Tuning an antibody Fv against a clostridial acyl carrier protein

The target, an acyl carrier protein from Clostridia: MNMITKDVQKIVADLLAVDIEEVTLSARLIEDLNADSLDAVELAMSLEEHFEITVEDDEIERMNSVSDIVETIKRHRPDLEA

The starting antibody Fv: VH: QVQLVQSGAEVKKPGSSVKVSCKASGGIFEVWSLSWVRQAPGQGLEWMGSIKVLHGKTNYAQKFQGRVTITADESTSTAYMELSSLRSEDTAVYYCARMRHRRIGHWGQGTLVTVSS VL: DIQMTQSPSSVSASVGDRVTITCRASQGISNYLNWYQQKPGKAPKLLIYAVSYLLSGVPSRFSGSGSGTDFTLTISSLQPEDFATYYCQQFGKYTTFGQGTKVEIK

In silico complex, binder last:
Amino acid sequence: MNMITKDVQKIVADLLAVDIEEVTLSARLIEDLNADSLDAVELAMSLEEHFEITVEDDEIERMNSVSDIVETIKRHRPDLEA
Amino acid sequence: QVQLVQSGAEVKKPGSSVKVSCKASGGIFEVWSLSWVRQAPGQGLEWMGSIKVLHGKTNYAQKFQGRVTITADESTSTAYMELSSLRSEDTAVYYCARMRHRRIGHWGQGTLVTVSS
Amino acid sequence: DIQMTQSPSSVSASVGDRVTITCRASQGISNYLNWYQQKPGKAPKLLIYAVSYLLSGVPSRFSGSGSGTDFTLTISSLQPEDFATYYCQQFGKYTTFGQGTKVEIK
């Protein structure tokens, strides 16, 4: 099931101005995609708006890769897994 | 380098409708949230509503509920705002904007709509 | 709905003056509060994102601060190009602008 993953990949690619092909599930936000701390704030806001969720600060600190983001969204919106 | 280019100025009669377009270039349009904001002459900024492009979900300011329709066409990367039942107080510059993205200021150039009898 | 109230409505100031503009929310908001500058005939220009982050190219004389319900834009030493109208903006399900503060030459 790819809806959450595809949306996350597009959001990350748009925010960081990288090609969508670089935004693999294993890609690390800082190390691989060159995110900075302000990118993290804007990413959290974009994900919360898009998925209509609230992400806790400790969850944000644990979102180091694209797959971490996807897993966090899945926990908040299991209804989108269908 | 994101750009938002709006359609040209319009002159309308009271009671008619206007539809303003906003064409985006750059970025990944389908994951955007776009807003429409207007400004009457000598007045402040007034948010009208927004659309989340991917799912077409809209939120409208209560003042405009029932008169405004915001749409988006992903295939042309273009958003639209239609305001019906125009009155003279609807004379304003109408902006499309992506107001949350810090890397690039994302406001269209504005579209003057003049409503005169 | 959240109401954003700016003060003052206008300020008459000279080059070199320190200018302070406040923005108050009708209830507590997150730090998703922006400041815009607008010159006549132009679209608004984002200056400060998320309370205190200056966008690239914005002079360091601009600063933002605040939390909860009270937010401030400060221009430490006013320059001729700073005469404009300033708006605060909060983001939520509904976006709300303050009514604007016009900074005029004295």

All structures and binding changes here came from computation, and none was observed in an experiment. Antibody residues carry HC (heavy chain) or LC (light chain) and are numbered sequentially along each chain. Unlabelled residues belong to the target.

The site was a largely helical surface, rich in acids: D14, D36, D39, E42, E49 and, in a loop, E52. Among them lay hydrophobic L15, L38 and M45. The starting Fv, our first lead, met the acids with arginines in CDR-H3 and lysines in CDR-H2, while LC tyrosines rested against L38 and M45.

1. We began with HC R100D/R103F, both in CDR-H3. HC R100 had bridged to E49 and touched M45, and HC R103 had bridged to D39. The complex with this candidate was predicted to be looser than with the current lead. No reliable pose emerged, but removing two positive charges and adding a negative one plausibly clashed with so acidic a surface.

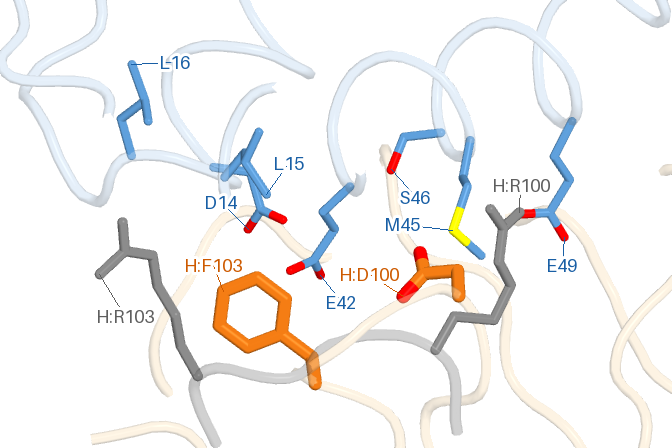
HC R100D/R103F laid onto the lead's pose near L15, E42, M45 and E49, with old side chains gray, new ones orange and target residues blue. Here and below, any dashes link polar atoms that lie close in one sampled model; some don't hold up in repeat predictions, and the text doesn't count them.

2. Next came HC R102P/LC Y32R. HC R102 had paired with D36, D39 and E42, while LC Y32, in CDR-L1, lay against M45. Against the current lead, the predicted advantage in binding went to the candidate, and both substitutions were kept. The proline rested on E42. LC R32 retained M45, added a salt bridge to E48 and hydrogen-bonded to the V55 backbone. That new anchor, perhaps with a stiffer CDR-H3, may have outweighed the lost bridges.

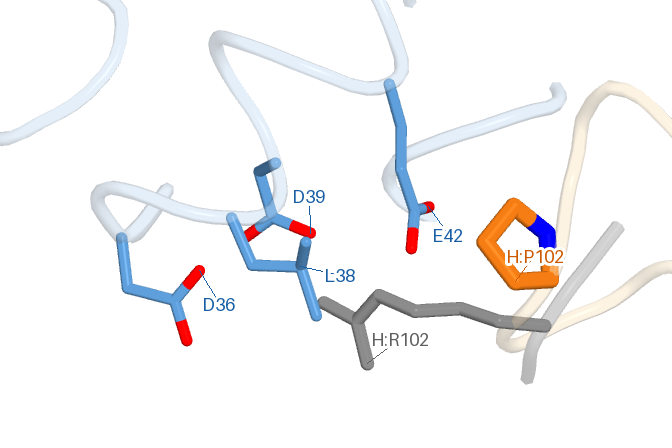
HC R102P beside D36, L38, D39 and E42.

3. HC R100K/P102Y replaced an arginine touching E49 and the M45 backbone, and the proline on E42. Think of this pair as a large predicted downgrade to binding. The pose was too uncertain to supply an explanation. Lysine preserved the charge, so altered loop shape or tyrosine's bulk were possible culprits.

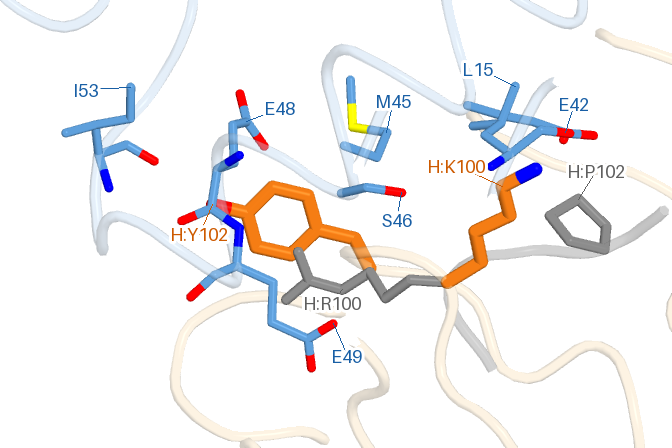
HC R100K/P102Y laid onto the lead's pose near E42, M45 and E49.

4. In HC S33T/R100V/H101P/LC G92Y, HC S33 and HC R100 had both contacted E49, HC H101 had touched L15 and S46, and LC G92 had no steady partner. This complex was computed to be tighter, and all four substitutions entered the lead. HC T33 kept a hydrogen bond to E49, HC V100 packed against M45 and E49, HC P101 met L15 and E42, and LC Y92 grazed T54. Elsewhere, HC H55 gained M3 and D7. A compact, nonpolar loop tip probably suited the patch around L15 and M45, though no single substitution could claim the credit.

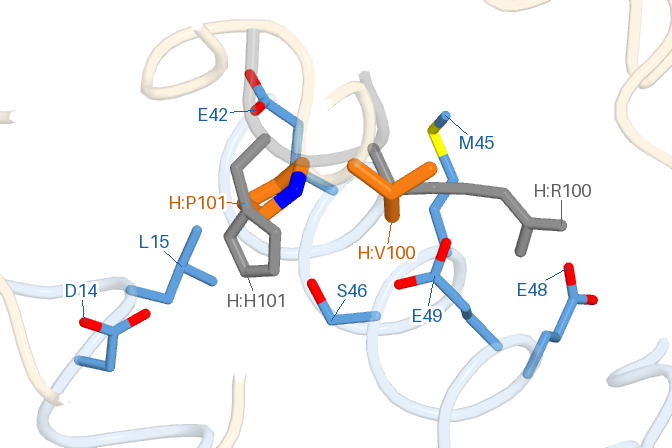
HC R100V/H101P among L15, E42, M45 and E49.

5. HC K57R/LC F91W enlarged a CDR-H2 lysine paired with E52 and a CDR-L3 ring lying on M45. In predicted binding, the current lead held a wide advantage. Both new residues kept those partners, so their own contacts explained little. HC T33 lost E49, hinting that the extra bulk disturbed the fit nearby.

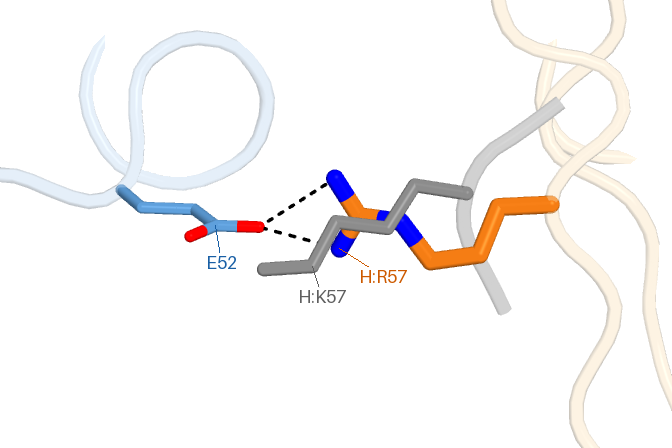
HC K57R beside E52.

6. HC T33N/V100N put asparagines at two positions facing E49, where the valine also covered M45. Think of it as a downgrade in modelled binding. HC N33 preserved the hydrogen bond, but HC N100 left M45 and only brushed E49. A polar amide was probably a poor partner for the methionine.

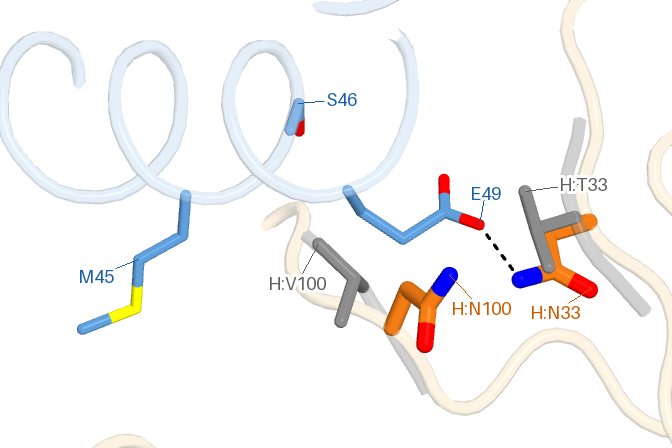
HC T33N/V100N near M45, S46 and E49.

7. Then came HC I28V/R103L. HC I28, in CDR-H1, had touched A13 and D14. HC R103 by now held the bridges to D36, D39 and E42 once made by HC R102. The resulting complex was predicted to be far looser. HC V28 still held D14, but HC L103 found no lasting contact, pointing to the lost charge as the likelier cost.

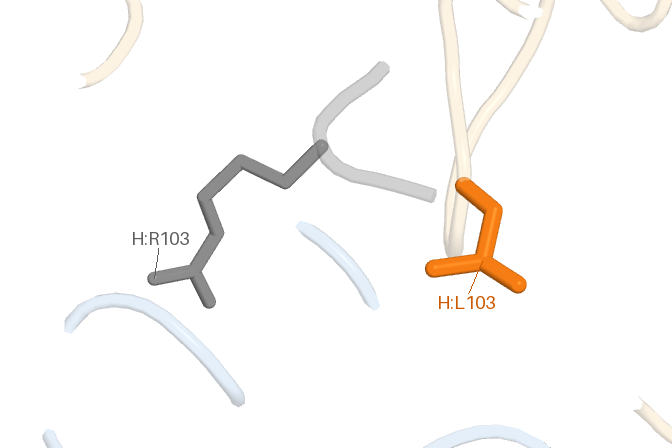
HC R103L, with the old binder laid onto the new pose and no target residue close enough to draw.

8. HC R103Y/LC Y92R exchanged that same arginine and the tyrosine skimming T54. Set against the current lead, the candidate was at a large predicted disadvantage. HC Y103 turned to D14, and LC R92 hydrogen-bonded to T54. The net charge was unchanged, which suggested that the position of the charge mattered.

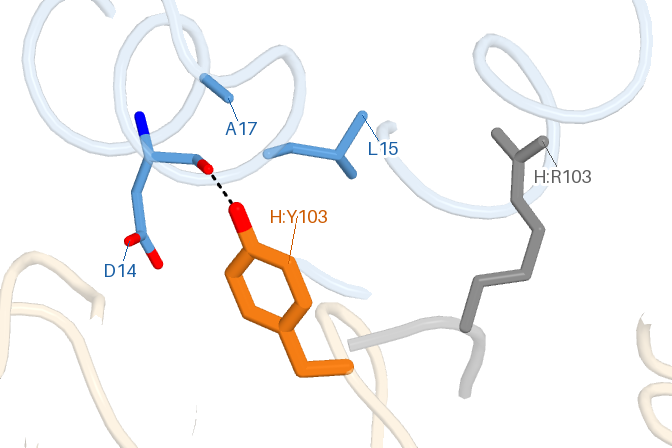
HC R103Y near D14, L15 and A17, with the old binder laid onto the new pose.

9. HC T33A/H55L/LC R32H/Y53V altered four contact points: respectively E49, M3 and D7, E48 and V55, and L38 and V41. Think of the set as a major downgrade in computed binding. The pose shifted, both HC positions lost their partners, LC H32 merely grazed M45, and LC V53 kept only L38. Shedding several polar anchors together probably unseated the Fv.

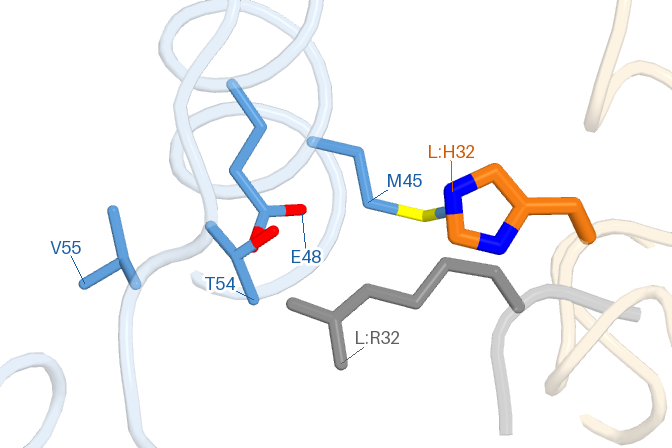
LC R32H near M45, E48, T54 and V55.

10. HC T33L/R98G/LC R32K/Y53L revisited the residues facing E49, E48 and V55, and L38 and V41, and also replaced HC R98, which bridged to D14. This complex was expected to be looser than the lead's. HC G98 touched nothing, HC L33 lost its hydrogen bond, and LC L53 made only faint contact. LC K32 kept E48 but missed the V55 backbone, perhaps because lysine cannot span both as arginine's broad tip can. HC R103 picked up D14, possibly cushioning the loss.

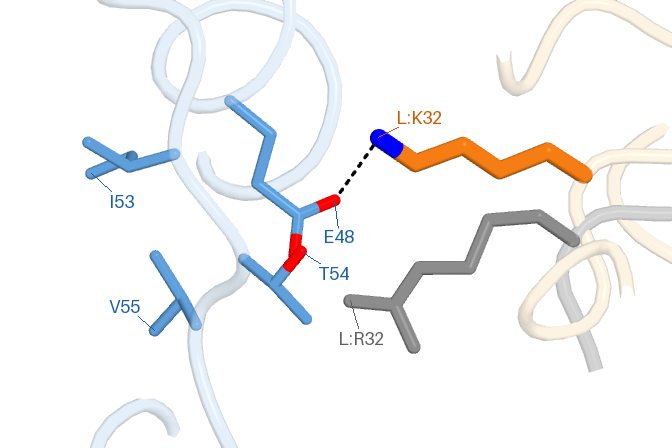
LC R32K near E48, T54 and V55.

11. In HC I28L/I104F, the first isoleucine had packed on A13 and D14, with a backbone hydrogen bond to the latter. The second, in CDR-H3, had scarcely reached D14 and E42. The comparison of predicted binding favored the candidate, which became the lead with both substitutions. HC L28 only brushed D14, but HC F104 packed against L15, as HC R103 now did while releasing D36 and L38. Better burial of L15 was a plausible source of the gain.

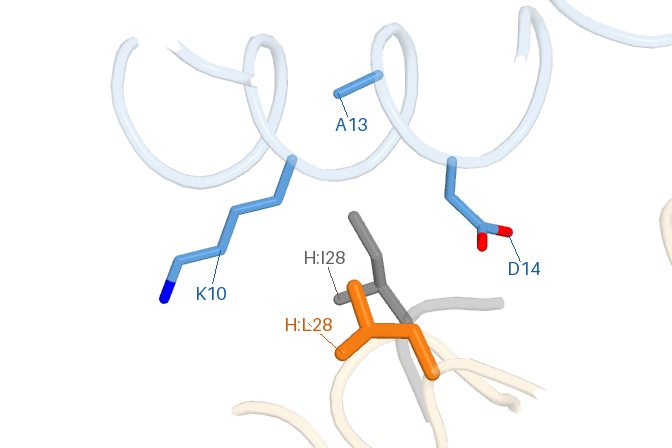
HC I28L near K10, A13 and D14.

12. HC R103Q/LC Y49F/F91L/Y92T changed the arginine on D39 and E42, a framework tyrosine hydrogen-bonded to E42, and the rings on M45 and T54. Think of this as a steep predicted downgrade. LC F49 still packed, but without a hydroxyl it lost the hydrogen bond, and the other three made no steady contact. Weaker holds on both E42 and M45 probably contributed.

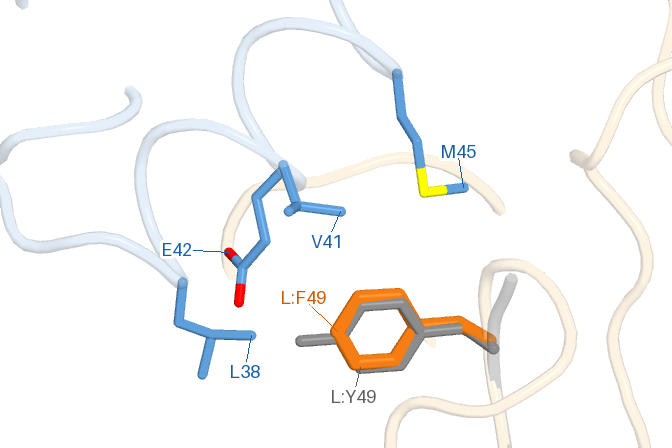
LC Y49F beside L38, V41, E42 and M45.

13. HC T33A/LC Y53F trimmed the threonine on E49 and the CDR-L2 tyrosine on L38 and V41. The modelled complex was much looser. HC A33 still touched E49, while LC F53 kept L38 alone. These small local changes hardly explained the drop, although CDR-H3 also lost contacts with L15 and E42.

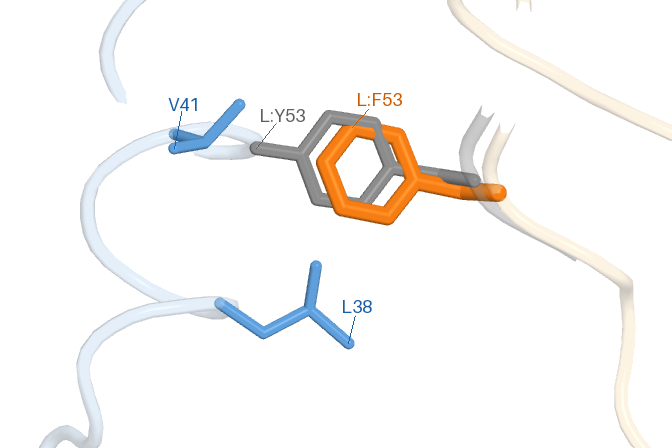
LC Y53F beside L38 and V41.

14. HC R98H/LC R32I replaced the arginine paired with D14 and the one holding E48 and V55. For predicted binding, the advantage lay heavily with the current lead. HC H98 had no stable partner, and LC I32 only skimmed E48. Both were shorter and largely uncharged, which likely explained the loss of two salt bridges.

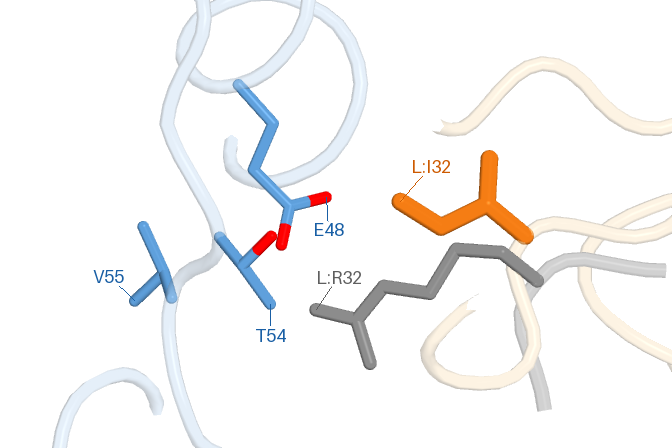
LC R32I near E48, T54 and V55.

15. HC R103L/LC Y53V again addressed the arginine on L15, D39 and E42, and the tyrosine on L38 and V41. Think of it as a large downgrade in expected binding. The leucine made no steady contact, the valine scarcely reached L38, and HC R98 lost D14. Hydrophobicity alone apparently replaced neither the charge nor the ring's reach.

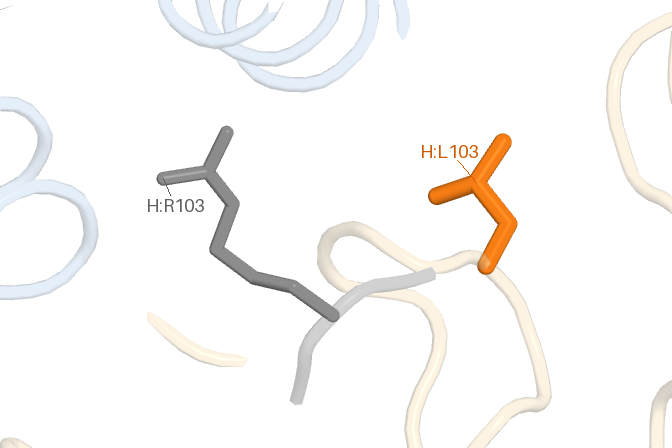
HC R103L, with the old binder laid onto the new pose and no target residue within drawing range.

16. In HC V100I/P102A/LC Y53M/Y92R, the valine had covered M45, S46 and E49, the proline E42 and M45, and the tyrosines L38 and V41, and T54. The complex was predicted to be looser. HC I100 kept its partners and LC R92 added a hydrogen bond to T54. However, HC A102 traded its packing for a backbone hydrogen bond to E42, and LC M53 lost L38. Reduced packing and a more flexible loop may have outweighed the new bonds.

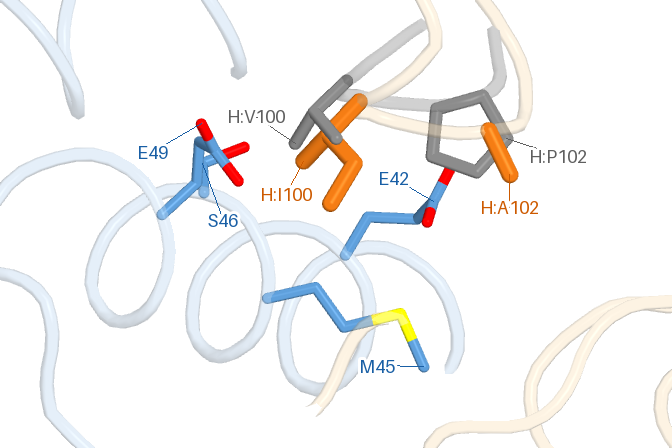
HC V100I/P102A near E42, M45, S46 and E49.

17. HC K52R/R98I/V100G/P101R changed a lysine bridging E49 and E52, the arginine on D14, the valine on M45, and the proline on L15 and E42. Against the current lead, computed binding fell far behind. HC R52 kept only E52 as a salt-bridge partner, and HC I98 and HC G100 lost contact. HC R101 took over D14, but that apparently could not compensate for dismantling the nonpolar loop tip.

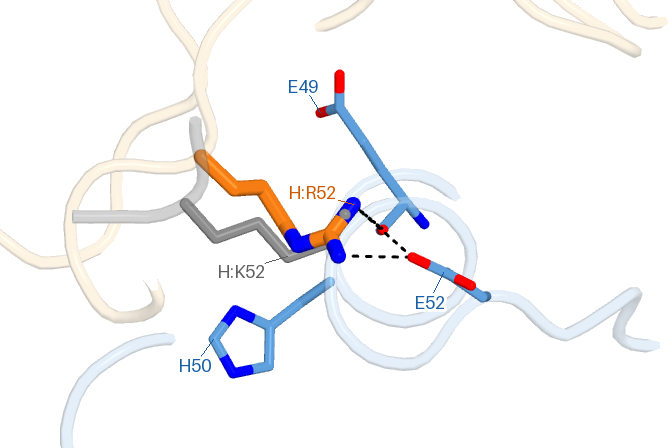
HC K52R beside E49, H50 and E52.

18. HC T33V/L54F replaced the threonine on E49 and a CDR-H2 leucine lying across D7, K10 and H50. Think of the pair as a large predicted downgrade. The pose moved, HC V33 barely reached E49, HC F54 retained only H50, and HC K52 lost its bridge to E49. The ring may have been too bulky, or the threonine hydroxyl may have mattered more than its contacts showed.

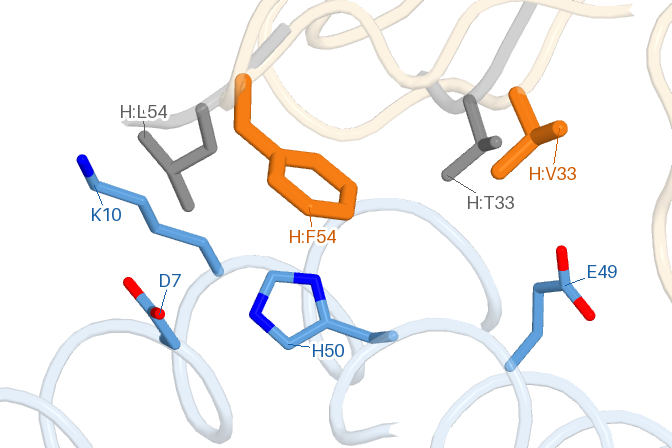
HC T33V/L54F near D7, K10, E49 and H50.

The best design overall was candidate 11, carrying HC I28L/S33T/R100V/H101P/R102P/I104F and LC Y32R/G92Y. It had a confidently modelled interface and was predicted to bind far better than the start.

Its sequence: VH: QVQLVQSGAEVKKPGSSVKVSCKASGGLFEVWTLSWVRQAPGQGLEWMGSIKVLHGKTNYAQKFQGRVTITADESTSTAYMELSSLRSEDTAVYYCARMVPPRFGHWGQGTLVTVSS VL: DIQMTQSPSSVSASVGDRVTITCRASQGISNRLNWYQQKPGKAPKLLIYAVSYLLSGVPSRFSGSGSGTDFTLTISSLQPEDFATYYCQQFYKYTTFGQGTKVEIK

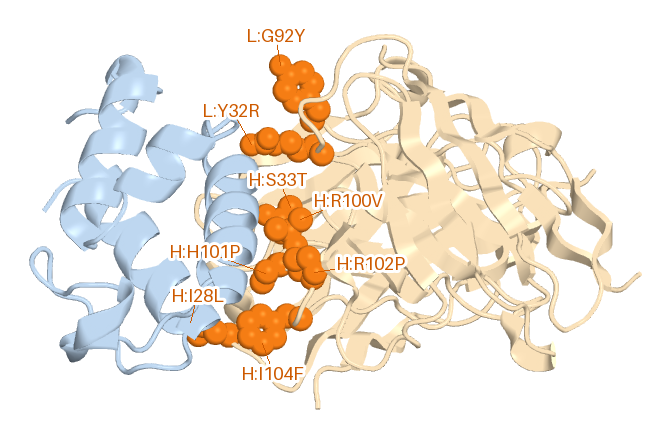
The final complex, with the target pale blue, the binder pale orange and side chains that differ from the start shown as orange spheres.

So what did this target want? The predictions favored a nonpolar center surrounded by well-placed positive charges. In the center, compact HC V100, HC P101 and HC P102, with aromatic HC F104 and LC F91, covered L15, E42 and M45. Around them, arginine was preferred at HC 98 for D14, at HC 103 for D39 and E42, and at LC 32 for E48 and the V55 backbone. Lysines at HC 52 and HC 57 served E49 and E52. The favored design also kept tyrosines at LC 49 for E42 and LC 53 for L38 and V41, threonine at HC 33 against E49, and HC L54 and HC H55 near D7.

The predictions argued against removing those three arginines, putting an acid, amide or glycine at HC 100, replacing the prolines, or enlarging HC K52, HC L54, HC K57 or LC F91. Because every candidate combined substitutions, each preference for a single position remained an inference.